Side-chain swaps in a nanobody against an XRE-family regulator

The starting design is a nanobody modelled against an actinomycete transcriptional regulator with an XRE-family helix-turn-helix domain. Every structure and outcome here reflects how a prediction model sees the interface, and none comes from an experiment.

Target sequence: MTDGNRTGSALQEQAVQHLCRVLRSARETRGLTQAQIAESAGMTRNHYQLLEAGRSATGDLANPRLSTICALANVLELPLGDLLA

Starting nanobody, numbered sequentially along its chain: QVQLQESGGGLVQAGGSLRLSCAASGTFTRPLGSGWYRQAPGKERELVAGIGYKGRTNYADSVKGRFTISRDNAKNTVYLQMNSLKPEDTAVYYCAVLAMLRDRAEPGGHYWGQGTQVTVSS

Structure prediction before any mutation:
């Protein structure tokens, strides 16, 4: 917000809230478990669980790599753009 | 707003078949995925079957080989064909749909139908 480590954080917060909502909704609509998504996307269940909660391992706002977002779009069979906005 | 209209439930003898339908309507661009859940009295709601945007399906172990989920994108309708029904399949069946709203300023969501009763007599 006010220092050099927080550039773009408002838009990031909006994107993370959207991502979390869509990830959870898509998984639950199809009745998949977090473990099933994580395995298919090549990540740990703990990592996926944190991401679905909007958090990083350090408790900060989630900041997944683009490759992670693409893997999740593929696993959940969603258009990539729908995960972001 | 997304509205889901479930139909096709009813009373059927064990060994029989039913086909459930769930038609989605409302202010959304397209459904992105769908599922059927069920809830028997005194039990928690459980997954029966799911289908993704590209058509990949998943099933609960208890219904594999007997139930088939499918969809008709032109009608925004998802189906559950239930064959070889057993008394333990008795439950209220709920349709779930992931839909993106027509106004992309609003995020898409997970929407539920009102449920349809399926009763399988022995």
């Amino acid at each position: 917000m006010t220092d050099g480590n927080r550039t773009g954080s408002a838009l990031q917060e909006q994107a993370v809230q959207h991502l979390c909502r869509v990830l959870r909704s898509a998984r639950e609509t199809r009745g998949l478990t977090q473990a099933q998504i994580a395995e298919s996307a090549g990540m740990t269940r703990n990592h996926y669980q944190l991401l679905e909660a909007g958090r990083s391992a350090t408790g900060d706002l989630a900041n997944p790599r683009l490759s992670t977002i693409c893997a999740l779009a593929n696993v959940l069979e969603l258009p990539l753009g729908d995960l972001l906005a | 707003q997304v509205q889901l209209q479930e139909s096709g439930g009813g009373l059927v003898q064990a060994g029989g078949s039913l086909r459930l339908s769930c038609a989605a309507s409302g202010t959304f661009t397209r459904p992105l995925g769908s599922g059927w859940y069920r809830q028997a009295p005194g039990k928690e709601r459980e997954l029966v079957a799911g289908i993704g945007y590209k058509g990949r399906t998943n099933y609960a172990d208890s219904v594999k080989g007997r139930f088939t989920i499918s969809r008709d994108n032109a009608k925004n309708t998802v189906y559950l064909q239930m064959n070889s029904l057993k008394p333990e399949d008795t439950a209220v069946y709920y349709c779930a749909v992931l839909a993106m709203l027509r106004d992309r300023a609003e995020p898409g969501g997970h929407y539920w139908g009102q449920g349809t009763q399926v009763t399988v007599s022995s």

The nanobody's CDR3 lies along a target helix, with Leu98 against Ser25, Ala26 and Thr29, while its Arg104 forms a salt bridge with the target's Asp82. CDR2 gathers around the target's Glu77, largely through backbone hydrogen bonds. CDR1 contributes a second arginine at Asp82, and framework residues Tyr37 and Leu47 meet the target's loop at Gly31. Every swap is made in the nanobody, and each mutant is built on and compared with the current lead, initially this design.

The first mutant has alanine in place of Ser34 and arginine in place of Tyr53, and it is predicted to bind better. Position 34, in CDR1, only grazes the target either way. In CDR2, Arg53 keeps the tyrosine's packing against the target's Glu77 and Pro79 and adds backbone-mediated hydrogen bonds with Glu77. These may explain the gain, although the swaps are not tested separately. Both are carried forward.

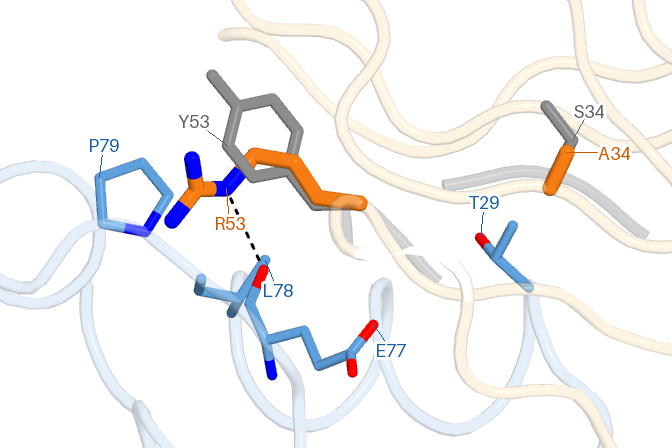
Arginine in place of Tyr53 and alanine in place of Ser34 near target Thr29, Glu77 and Pro79, with old side chains gray, new ones orange and target residues blue. These views use one predicted model apiece and draw its polar contacts as dashes; the text goes by what most predictions agree on, which may be fewer bonds.

With leucine in place of Lys54 and threonine in place of His110, the calculation favors the mutant. Leu54 meets the target's Glu77 just as lysine did. In CDR3, His110 simply rested against the target's Ser25 and Thr29, whereas Thr110 hydrogen-bonds to the backbone of the former and to the latter. A short hydroxyl-bearing side chain plausibly suits this polar stretch of helix. The pair joins the current lead.

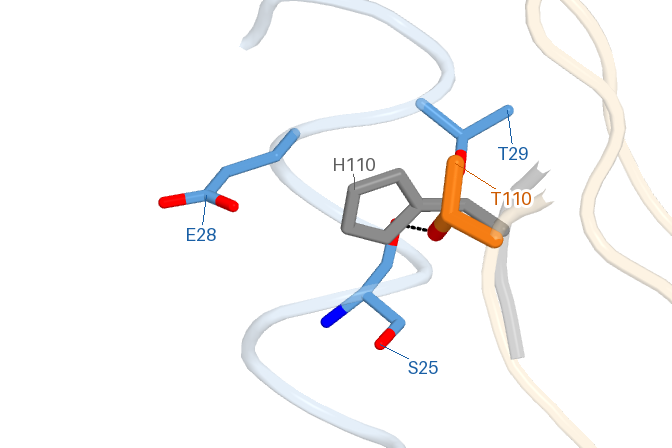
Threonine in place of His110, with target Ser25, Glu28 and Thr29.

Leucine in place of both Gly35 and Gly108 makes binding far less likely, by the model. Gly35 in CDR1 brushed the target's Thr29, and Gly108 in CDR3 had no lasting contact. The mutant cannot be placed confidently on the target, so contacts offer no explanation. Crowding or a distorted loop is possible at either site, and neither swap is kept.

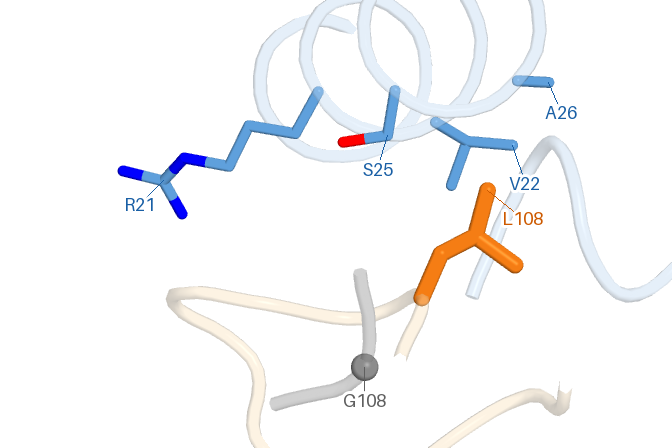
Leucine in place of Gly108, with target Arg21, Val22, Ser25 and Ala26.

A mutant with arginine in place of Met100 and isoleucine in place of Gly108 is predicted to bind better. Met100 lay against the target's Val22 and Asp82. Arg100 forms a salt bridge with Asp82 and a hydrogen bond to the backbone of Ala85, a natural role for a long, positively charged side chain. Ile108 takes up the packing on Val22 and Asp82, and its backbone bonds to the target's Arg21. Either CDR3 swap could be responsible, and both are retained.

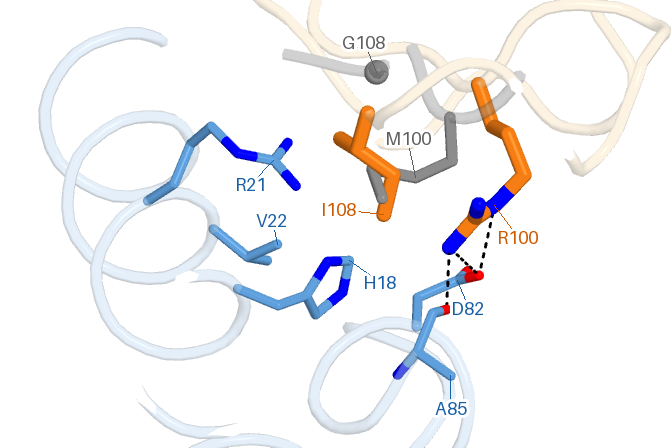
Arginine in place of Met100 and isoleucine in place of Gly108, with target Arg21, Val22, Asp82 and Ala85.

Serine in place of Ala105 leaves predicted binding essentially unchanged. Neither side chain at this CDR3 position makes steady contact with the target, so the added hydroxyl finds no partner there. The current lead keeps alanine.

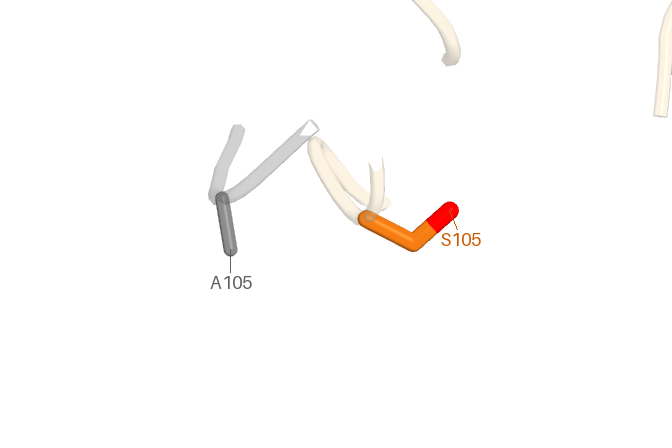
Serine in place of Ala105, with the old binder laid onto the new pose and no target residue close enough to draw.

Arginine in place of Gly52, together with glutamine in place of Arg100, is strongly disfavored by the calculation. Gly52 in CDR2 lightly touched the target's Arg30 and Glu77, and Arg100 held its Asp82 and Ala85. No reliable pose emerges. Neutral glutamine cannot form a salt bridge, and arginine adds much bulk at 52, but their effects cannot be separated. Both are dropped.

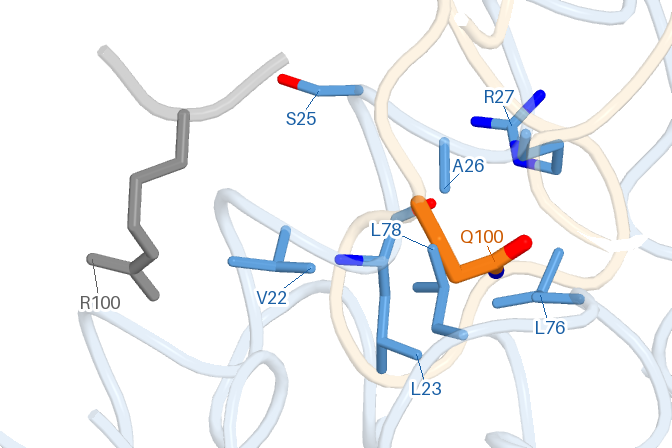
Glutamine in place of Arg100, with the mutant laid onto the earlier design's pose and target residues including Val22, Ala26 and Leu78.

Arginine in place of Gly52, this time with threonine in place of Arg56, is predicted to bind worse. Arg52 presses against the target's Arg30, Leu32, Leu76 and Glu77 and bonds to the backbone of Val75. Thr56 removes a positive charge from beside the target's Arg30 and hydrogen-bonds to Glu77. However, the nanobody's Arg53 loses its backbone bond to Glu77, suggesting that the new contacts disturb how CDR2 sits. The current lead stands.

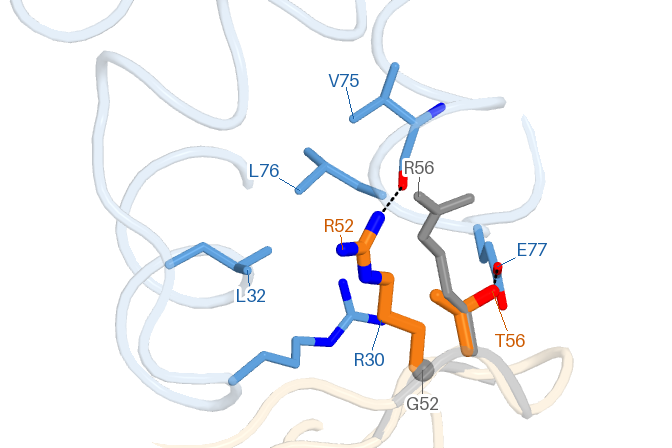
Arginine in place of Gly52 and threonine in place of Arg56, with target Arg30, Val75, Leu76 and Glu77.

The model finds binding more likely with isoleucine in place of Pro31 and serine in place of Gly109. Neither position, in CDR1 and CDR3 respectively, touches the target consistently before or after. The nanobody's Thr110 gains packing against the target's Thr29, but contacts otherwise say little about the improvement. Both swaps go forward.

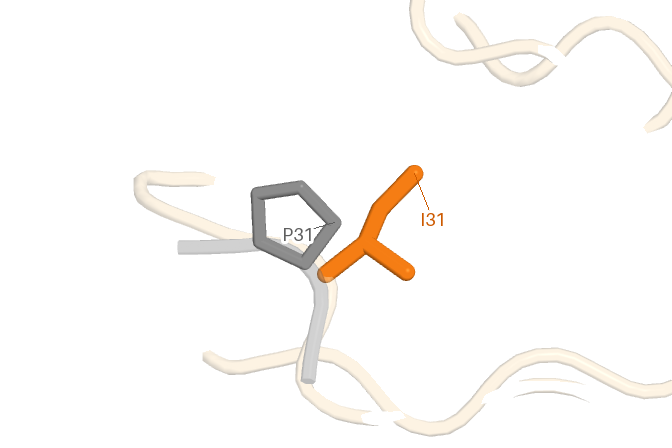
Isoleucine in place of Pro31, with no target residue close enough to draw.

Alanine in place of Ile108, on its own, is favored by the calculation. Isoleucine leaned on the target's Val22 and Asp82, while alanine only skims Val22 and Ser25. Elsewhere in CDR3, Arg104 gains a salt bridge with the target's Asp82 and a bond to the backbone of Gly81, and Glu106 pairs with the target's Arg21. CDR1 gives up its salt bridge to Asp82 and its packing on Leu78. The smaller side chain seems to let CDR3 settle with its charges better placed. This mutant becomes the current lead.

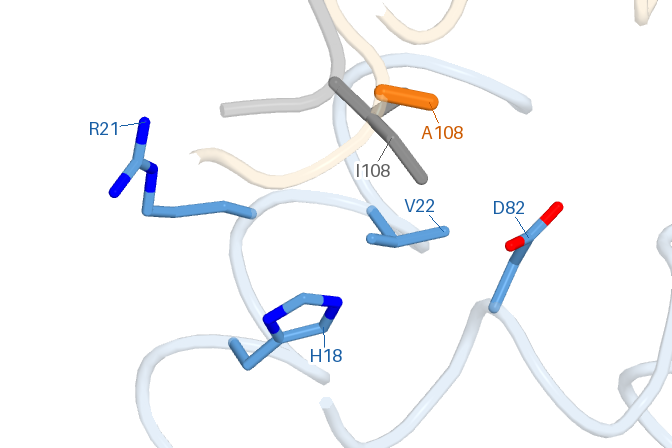
Alanine in place of Ile108, with target His18, Arg21, Val22 and Asp82.

Serine in place of Arg53 and threonine in place of Leu54 make little difference to the prediction. Ser53 loses the packing against the target's Glu77 and Pro79 but preserves the backbone-mediated bonds. Thr54 still hydrogen-bonds to Glu77, though the nanobody's Gly55 no longer does. A grip that relies on backbone atoms can apparently accommodate quite different side chains. The swaps are not adopted.

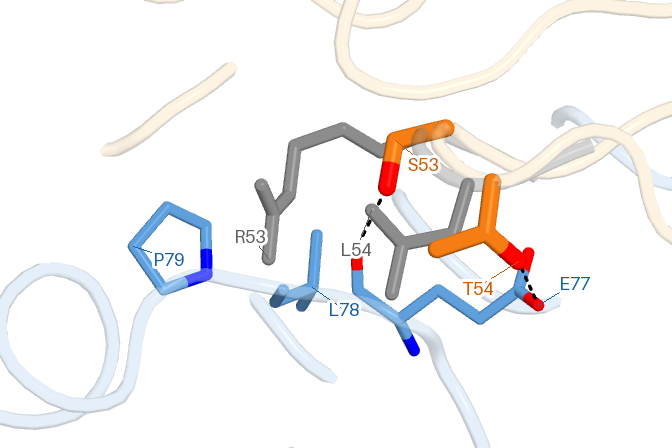
Serine in place of Arg53 and threonine in place of Leu54, with target Glu77, Leu78 and Pro79.

With glycine in place of Ala96 and lysine in place of Arg100, the mutant is predicted to bind worse. Position 96 remains at the margin of the target's Thr29. Lys100 keeps the positive charge but loses arginine's bonds to the target's Asp82 and Ala85, and the salt bridges from the nanobody's Arg104 and Glu106 also vanish. Arginine's broad guanidinium group may matter beyond its charge, although Gly96 could also loosen CDR3. Neither swap is kept.

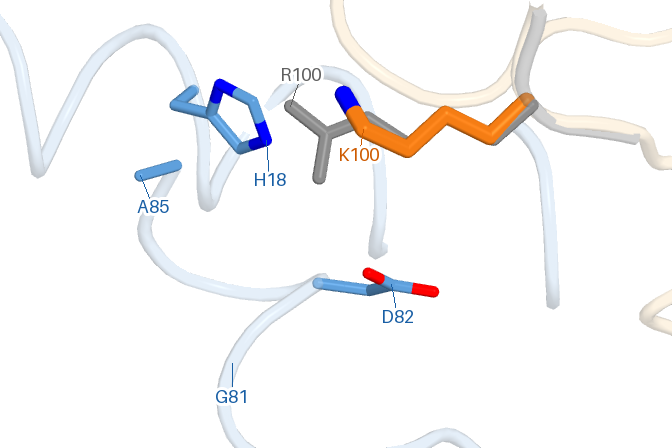
Lysine in place of Arg100, with target His18, Gly81, Asp82 and Ala85.

Aspartate in place of Ile51 and tyrosine in place of Leu98 give a mutant that is far less likely to bind, by the model. Asp51 turns a faint contact with the target's Arg30 into a salt bridge, and Tyr98 extends leucine's helix packing to the target's Leu78. Yet the nanobody's Tyr37 loses its bond to Gly31, and Arg53 loses part of its hold on Glu77 and Pro79. Position 51 usually faces a nanobody's core, where charge is costly, and the larger ring at 98 might shift the fit. The current lead is unchanged.

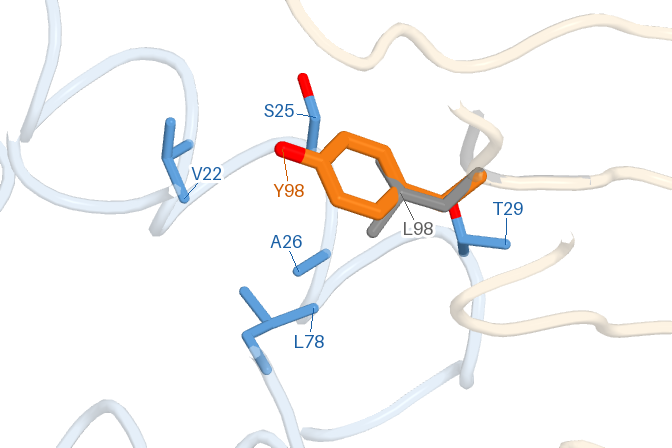
Tyrosine in place of Leu98, with target Ser25, Ala26, Thr29 and Leu78.

The calculation disfavors glutamate in place of Pro107. Proline sat against the target's His18 and Arg21. Glutamate keeps these contacts, reaches Val22 and forms a salt bridge with Arg21. However, the nanobody's Glu106 loses its own bridge to Arg21, and Arg104 releases the target's Gly81 and Asp82. Proline's rigid ring probably holds CDR3 in a shape that serves those neighbors, and it stays.

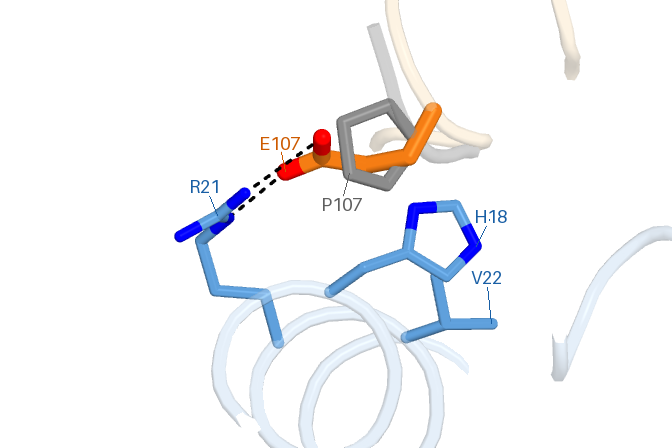
Glutamate in place of Pro107, with target His18, Arg21 and Val22.

Leucine in place of Gly55, combined with tyrosine in place of Pro107, is predicted to bind worse. Leu55 preserves the backbone bond to the target's Glu77. Tyr107 adds packing on the target's Val22 and a hydrogen bond to Arg21, but the nanobody's Arg104 and Glu106 lose the same bonds as with glutamate. The repetition points to the missing proline, without excluding a cost from Leu55. Both are set aside.

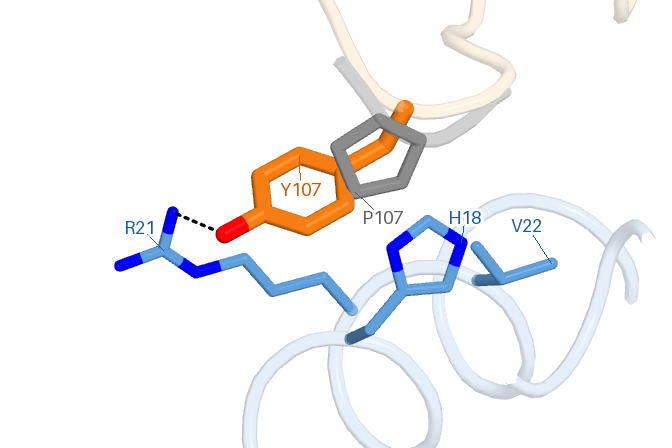
Tyrosine in place of Pro107, with target His18, Arg21 and Val22.

Binding becomes less likely, by the model, with methionine in place of Gly52 and aspartate in place of Ser109. Met52 lies against the target's Arg30, Leu76 and Glu77, and Asp109 converts a slight contact with the target's Ser25 into a hydrogen bond. As with Arg52, the nanobody's Arg53 loses its backbone bond to Glu77. Since methionine is uncharged, bulk is a plausible common cause, though position 52 is never changed alone. Neither swap is retained.

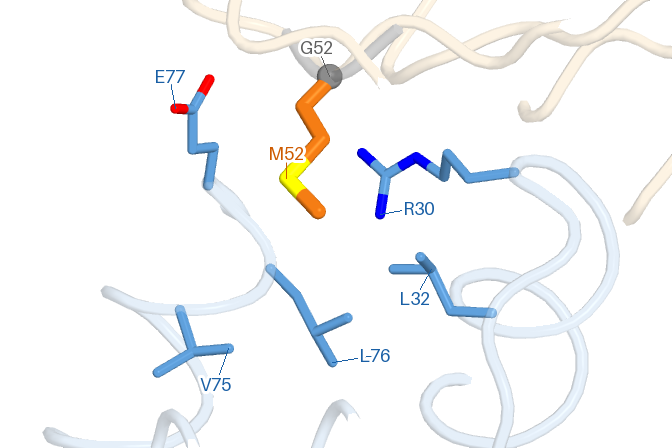
Methionine in place of Gly52, with target Arg30, Leu76 and Glu77.

Threonine in place of both Arg53 and Arg56 is predicted to bind about as well as the current lead. Thr53 keeps its bonds with the target's Glu77 but leaves Pro79. Thr56 bonds to Glu77 and removes the like charge near the target's Arg30, while the nanobody's Gly55 and Arg104 each lose a hydrogen bond. The swaps are not adopted, but their neutrality suggests that Arg52 was the greater liability in its earlier pairing with Thr56.

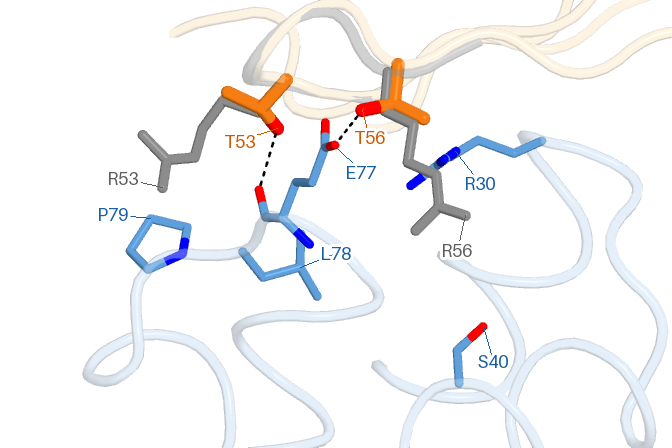
Threonine in place of Arg53 and Arg56, with target Arg30, Glu77 and Pro79.

The best design overall is the lead that gained Ala108, and it also carries Ile31, Ala34, Arg53, Leu54, Arg100, Ser109 and Thr110. It is predicted to bind far better than the start, with a confidently modelled interface.

Final sequence: QVQLQESGGGLVQAGGSLRLSCAASGTFTRILGAGWYRQAPGKERELVAGIGRLGRTNYADSVKGRFTISRDNAKNTVYLQMNSLKPEDTAVYYCAVLARLRDRAEPASTYWGQGTQVTVSS

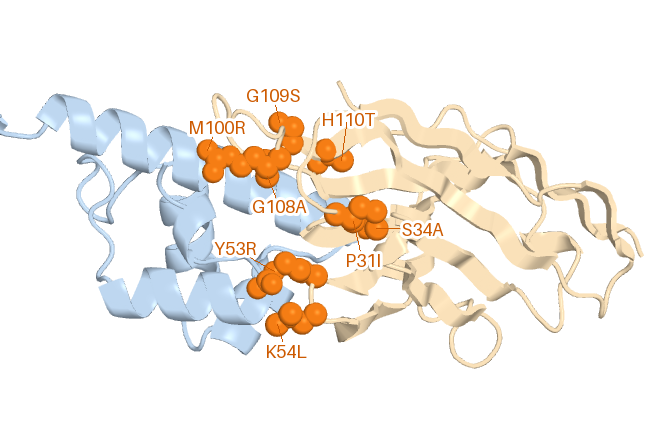
The whole final complex, with the target pale blue, the nanobody pale orange and side chains that differ from the start as orange spheres.

Against this target, the predictions favor a CDR3 that matches the surface charges: arginines at 100 and 104 for the target's Asp82 and nearby backbone, and glutamate at 106 for its Arg21. Proline at 107 and a small residue at 108 appear to support that arrangement. Along the target's Ser25 to Thr29, the favored design packs with Leu98 and hydrogen-bonds with Thr110, while its Tyr37 and Leu47 hold the adjoining loop. CDR2 grips the target's Glu77 largely through backbone atoms, tolerating small polar residues at 53, 54 and 56.

The predictions argue against replacing the nanobody's Pro107 and, from paired swaps only, against bulk at 52 or lysine or glutamine at 100. The Leu35–Leu108 and Asp51–Tyr98 combinations are also strongly disfavored. An added contact, even a salt bridge, can be a poor trade when it costs neighboring residues their hold on the target.